# Side-chain changes in a minibinder against a Bdellovibrio DUF4189 protein

The starting design was an 81-residue minibinder that rested its first and third helices against a Bdellovibrio DUF4189 domain-containing protein, shown here by what may be a single domain. All structures and changes in binding were computed, not measured.

Target: MKKWIASLAILFMSELAAAAWGAIAYDTTTGAWGLSWGWYNQQQAESTAISYCGQPNCRVYITGQNTYLSLATSNYDKSWAGFGRATVKYESMYWSMYYCNQGYYSCTLKASFPTNQ

Starting design: QVDVYYYDEAKGMSRKEALRKVMYGAIALEIIIAAKGREITKEEFKEKLEEALKDDPEKLSEKEFDFLMQFAKAVLKELKQ

The site centred on a target helix rich in aromatic and methionine side chains, including Tyr90, Met93, Tyr94, Trp95, Met97 and Tyr98. The binder covered it with Met13 from a loop, Ala18, Lys21 and Val22 from helix 1, and Phe67, Phe71 and Val75 from helix 3. Binder Gln70 hydrogen-bonded to target Asn101 and the Cys107 backbone, while binder Glu78 formed a salt bridge with target Lys89.

Each mutant was made from the running best, initially the starting design, and compared with it. All changed residues belong to the binder.

## 1. Positions 6 and 67

With phenylalanine in place of Tyr6 and glutamate in place of Phe67, predicted binding was far weaker, and no reliable pose emerged. Tyr6 had only grazed target Tyr99, whereas Phe67 had lain against target Tyr94, Met97, Tyr98 and Asn101. Putting a charge on that largely nonpolar patch was the likelier cause, although the changes were not separated.

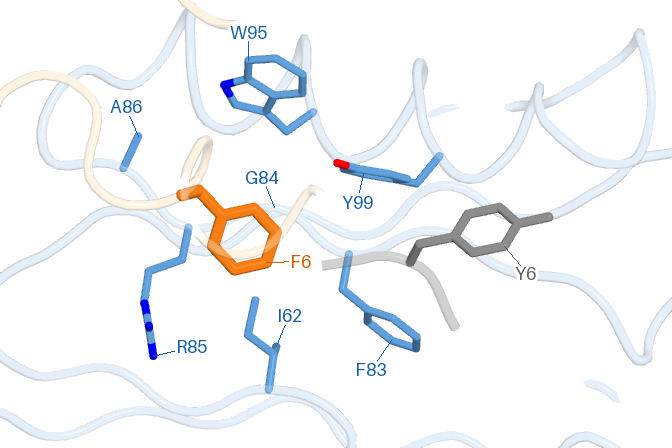
Phenylalanine (orange) in place of Tyr6 (gray), overlaid on the earlier pose, with target residues including Phe83, Arg85 and Tyr99 in blue. The close-ups each come from a single predicted structure, whose polar contacts are dashed; the description keeps to bonds found in a majority of the models.

## 2. Positions 21 and 70

Arginine in place of Lys21, with methionine in place of Gln70, was predicted to be harmless but was not adopted. Arginine, also long and basic, kept the contacts with target Tyr94 and Tyr98. Methionine lay against target Met97 and Asn101 without glutamine's hydrogen bonds, suggesting that those bonds were replaceable.

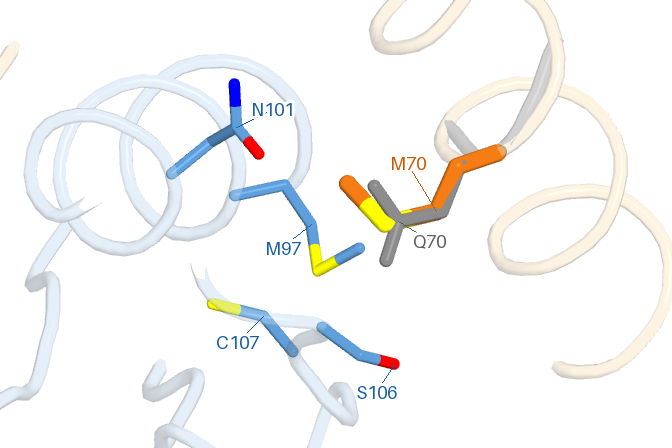
Methionine in place of Gln70, with target Met97, Asn101, Ser106 and Cys107.

## 3. Positions 13 and 71

Glutamine in place of Met13 and isoleucine in place of Phe71 were together predicted to be very harmful. The mutant could not be placed with confidence. Met13 had covered target Trp95 and Tyr98, and Phe71 had spanned target Tyr90, Tyr94 and Met97. Either a polar amide or a shorter, branched side chain could have spoiled this hydrophobic fit.

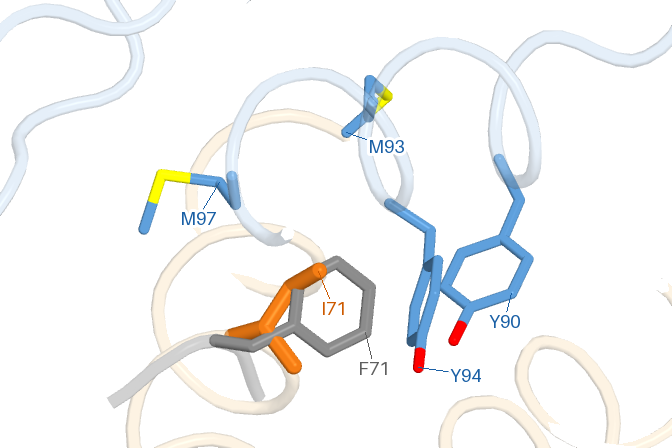
Isoleucine in place of Phe71, with target Tyr90, Met93, Tyr94 and Met97.

## 4. Positions 6 and 67

Predicted binding was far weaker with arginine in place of Tyr6 and leucine in place of Phe67. Again there was no dependable pose. Leucine is nonpolar, so the patch around target Tyr94 and Tyr98 may need the breadth of an aromatic ring as well as hydrophobicity. However, both mutants at position 67 also altered Tyr6.

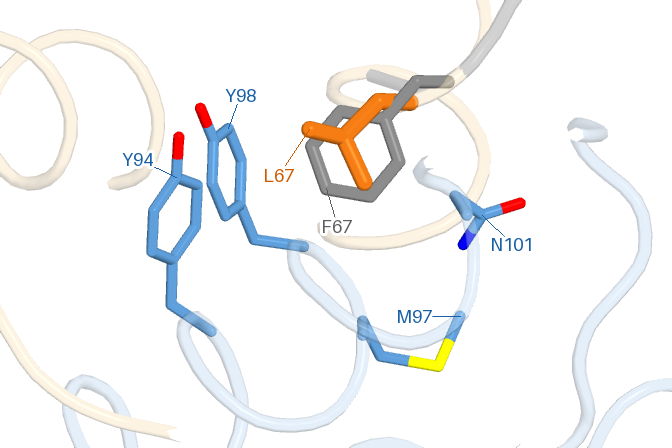
Leucine in place of Phe67, with target Tyr94, Met97, Tyr98 and Asn101.

## 5. Positions 5 and 22

Leucine in place of Tyr5 and threonine in place of Val22 left predicted binding about the same, and the running best stood. Leucine settled against target Tyr99 and Gln102, where tyrosine had made only glancing contacts. Threonine, shaped much like valine, packed less widely but kept target Tyr94 and Trp95 and the backbone hydrogen bond to target Tyr90.

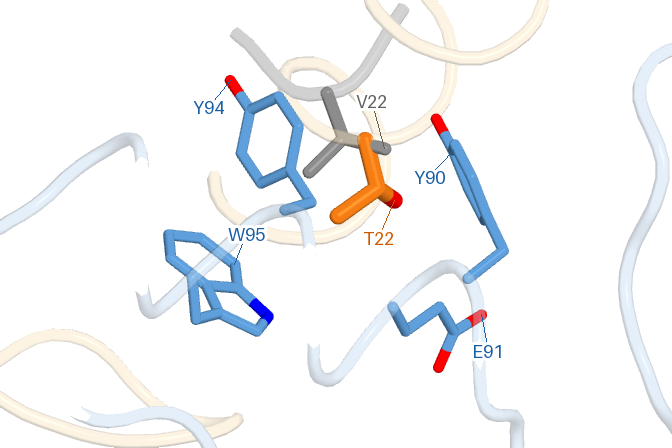
Threonine in place of Val22, with target Tyr90, Glu91, Tyr94 and Trp95.

## 6. Positions 60 and 64

Isoleucine in place of Leu60 and aspartate in place of Glu64 were predicted to be harmless, and were not kept. Both changes were conservative, and neither the loop position nor the helix 3 position engaged the target consistently before or after.

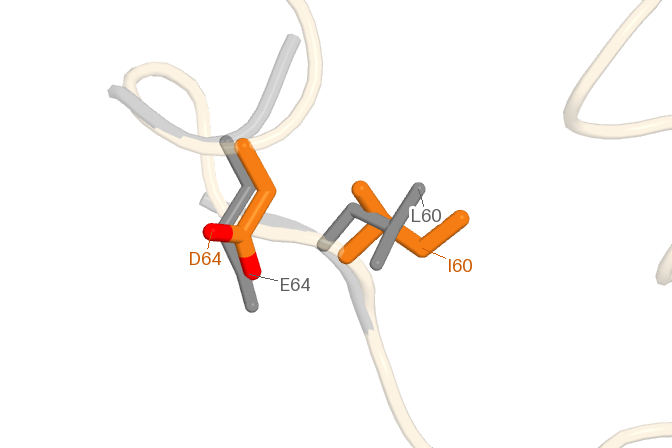
Isoleucine in place of Leu60 and aspartate in place of Glu64, with no target residue near enough to show.

## 7. Positions 63 and 68

Glutamine in place of Lys63, with alanine in place of Leu68, weakened predicted binding. Glutamine brushed target Tyr105, alanine lost leucine's light touch on target Tyr94, and binder Gln70 lost its hydrogen bond to target Asn101. That bond had seemed replaceable in mutant 2, so these contacts explained little. Leu68 may have helped to support helix 3.

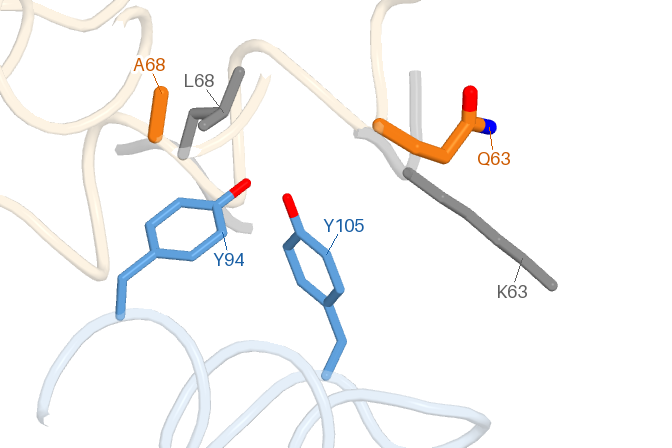
Glutamine in place of Lys63 and alanine in place of Leu68, with target Tyr94 and Tyr105.

## 8. Positions 11 and 79

Aspartate in place of Lys11, with arginine in place of Leu79, strengthened predicted binding, and this mutant became the running best. Lysine had only skimmed target Tyr99, whereas aspartate hydrogen-bonded to it, as suits a carboxylate beside a tyrosine hydroxyl. Position 79 made no lasting contact in either form. The new bond offered a plausible but unproven explanation.

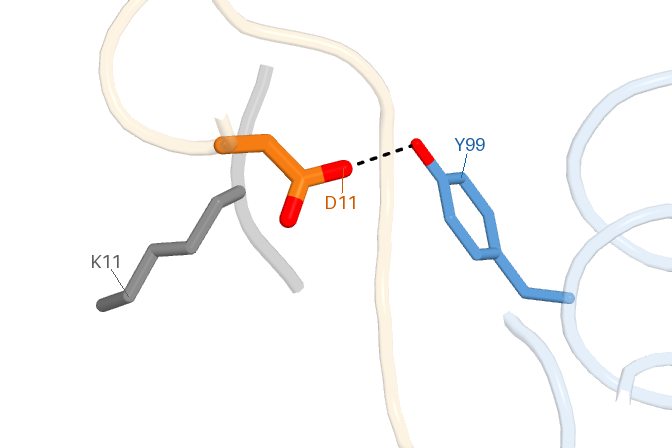
Aspartate in place of Lys11, with target Tyr99.

## 9. Positions 75 and 79

Alanine in place of Val75 and leucine in place of Arg79 were predicted to be helpful, and both were carried forward. Alanine retained little of valine's contact with target Met93, but the restored leucine now packed there, and binder Glu78 reached target Ser112. Because Leu79 had not held that contact alongside Val75, the smaller residue may have let the end of helix 3 settle closer.

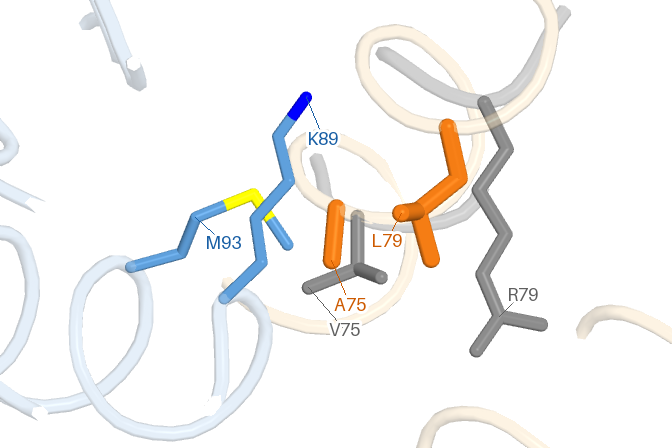
Alanine in place of Val75 and leucine in place of Arg79, with target Lys89 and Met93.

## 10. Positions 21 and 22

Alanine in place of Lys21 and glutamine in place of Val22 made predicted binding far weaker. Alanine kept target Tyr94 but could not reach Trp95 or Tyr98. Glutamine hydrogen-bonded to target Trp95 but stopped packing against Tyr90, and binder Asp3 left target Trp80. Both backbone hydrogen bonds survived, which pointed to poorer side-chain coverage of the aromatic rings.

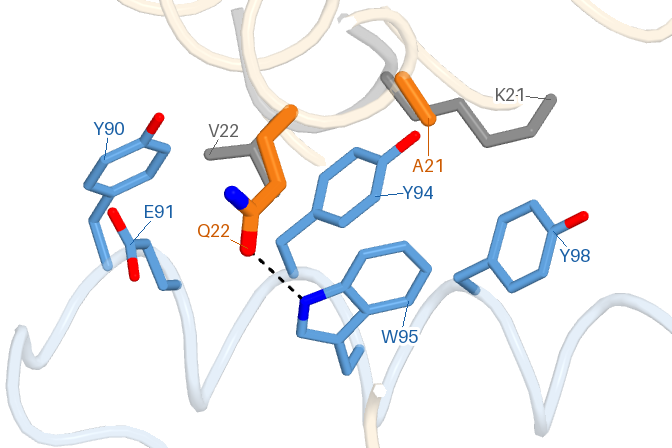
Alanine in place of Lys21 and glutamine in place of Val22, with target Tyr90, Tyr94, Trp95 and Tyr98.

## 11. Positions 18 and 78

Glycine in place of Ala18, with arginine in place of Glu78, was predicted to be harmful. Glycine removed the methyl group resting on target Trp95 and may have loosened helix 1. Arginine hydrogen-bonded to the backbone of target Leu109 and Lys110, but replaced the salt bridge to target Lys89 with a like charge. Either change could have been responsible.

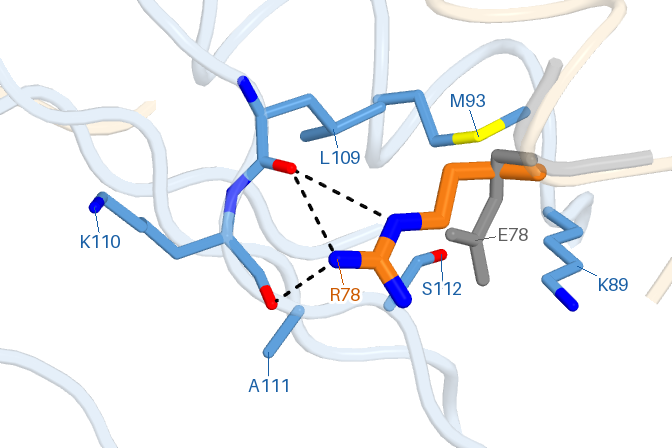
Arginine in place of Glu78, with target Lys89, Met93, Leu109 and Lys110.

## 12. Positions 4, 6 and 22

Predicted binding was weaker with alanine in place of Val4, phenylalanine in place of Tyr6 and glycine in place of Val22. In the loop, alanine kept target Phe83 but lost Tyr61, phenylalanine moved from target Ile62 and Phe83 to Arg85, and binder Val2 gained contacts. Binder Gln70 lost its bond to target Asn101.

Glycine only grazed target Tyr94 and Trp95, perhaps leaving a gap where valine had fitted. A pose persisted with Phe6, lending some support to position 67 as the problem in mutant 1.

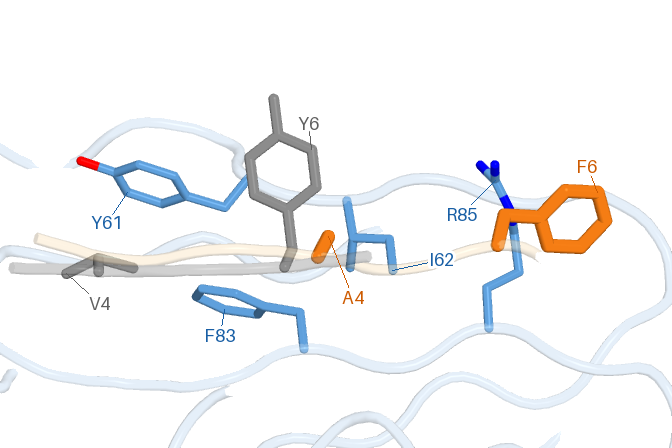
Alanine in place of Val4 and phenylalanine in place of Tyr6, with target Tyr61, Ile62, Phe83 and Arg85.

## 13. Positions 4, 50 and 66

Proline in place of Val4, aspartate in place of Glu50 and asparagine in place of Asp66 gave stronger predicted binding and a new running best. The pose shifted. Valine had packed against target Tyr61 and Phe83, but proline only brushed target Phe83 and Tyr99. Binder Asp3 and Tyr5 also lost their hold on the target, while positions 50 and 66 remained clear of it. The contacts did not explain the gain.

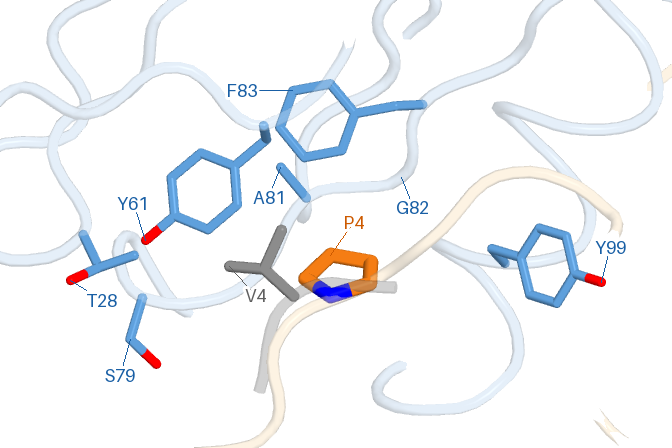
Proline in place of Val4, with target Tyr61, Phe83 and Tyr99.

## 14. Positions 5, 19 and 24

Phenylalanine in place of Tyr5, glutamate in place of Leu19 and arginine in place of Tyr24 were predicted to be harmless, and were not retained. None of these positions had a persistent target contact in either form, which probably explained why helix 1 tolerated the new charges.

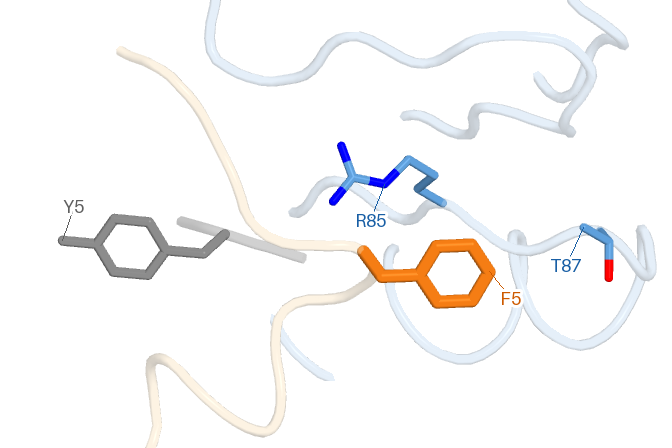
Phenylalanine in place of Tyr5, with target Arg85 and Thr87.

## 15. Positions 5 and 11

Predicted binding was essentially unchanged with phenylalanine in place of Tyr5 and lysine in place of Asp11, so the running best stayed. Position 5 remained disengaged, and lysine gave up the hydrogen bond to target Tyr99. Whatever that bond had contributed in mutant 8, it appeared dispensable here.

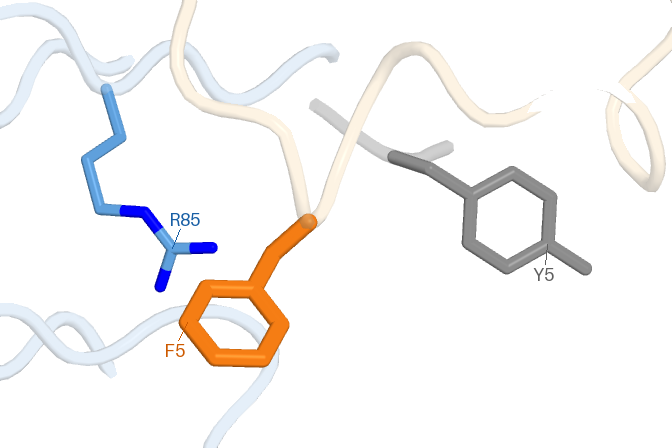
Phenylalanine in place of Tyr5, with target Arg85.

## 16. Positions 5 and 19

Phenylalanine in place of Tyr5, with glutamate in place of Leu19, was predicted to be neutral and was not adopted. Neither position engaged the target before or after. The similar outcome of mutant 14 suggested that its additional Arg24 had mattered little.

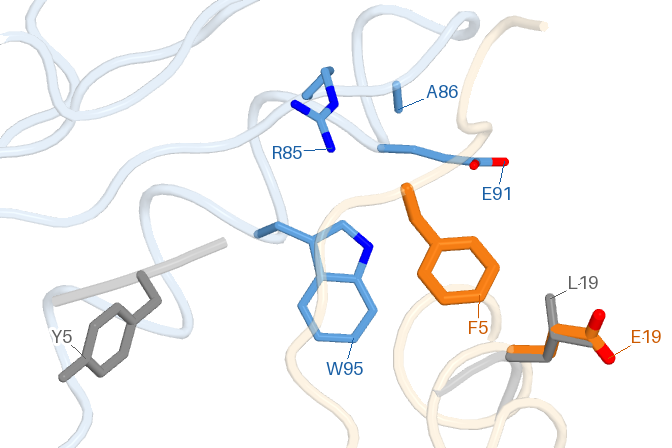
Phenylalanine in place of Tyr5 and glutamate in place of Leu19, with target Arg85, Glu91 and Trp95.

## The best design and what the target favors

Mutant 13 was the best overall, with far stronger predicted binding than the starting design and a confidently modelled interface. It differed from the start by Pro4, Asp11, Asp50, Asn66 and Ala75.

Final design: QVDPYYYDEADGMSRKEALRKVMYGAIALEIIIAAKGREITKEEFKEKLDEALKDDPEKLSEKEFNFLMQFAKAALKELKQ

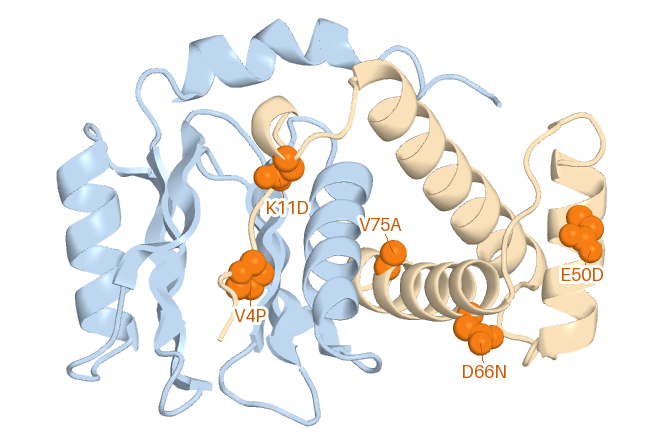
The final complex, with the target in pale blue, the binder in pale orange and side chains differing from the start as orange spheres.

The predictions favored broad nonpolar coverage of the target helix, though the changes came in groups and individual roles remain inferences. Binder Phe67 and Phe71 supplied aromatic rings against target Tyr94 and Met97, and binder Met13 and Ala18 covered target Trp95. Binder position 21 suited a long side chain, lysine or arginine, and position 22 a compact branched one, valine or threonine. Beside target Met93, the favored binder pairing was a small Ala75 with a hydrophobic Leu79.

Polar contacts seemed more negotiable. Binder position 70 accepted methionine, the hydrogen bond from binder Asp11 could be given up, and binder Glu78 ended by packing against the target without a steady salt bridge. The predictions argued against replacing either central phenylalanine, placing amides at binder positions 13 or 22, introducing glycine on the contact face of helix 1, and trimming Lys21 or Leu68 to alanine. They also counselled caution over a positive charge at binder position 78, near target Lys89.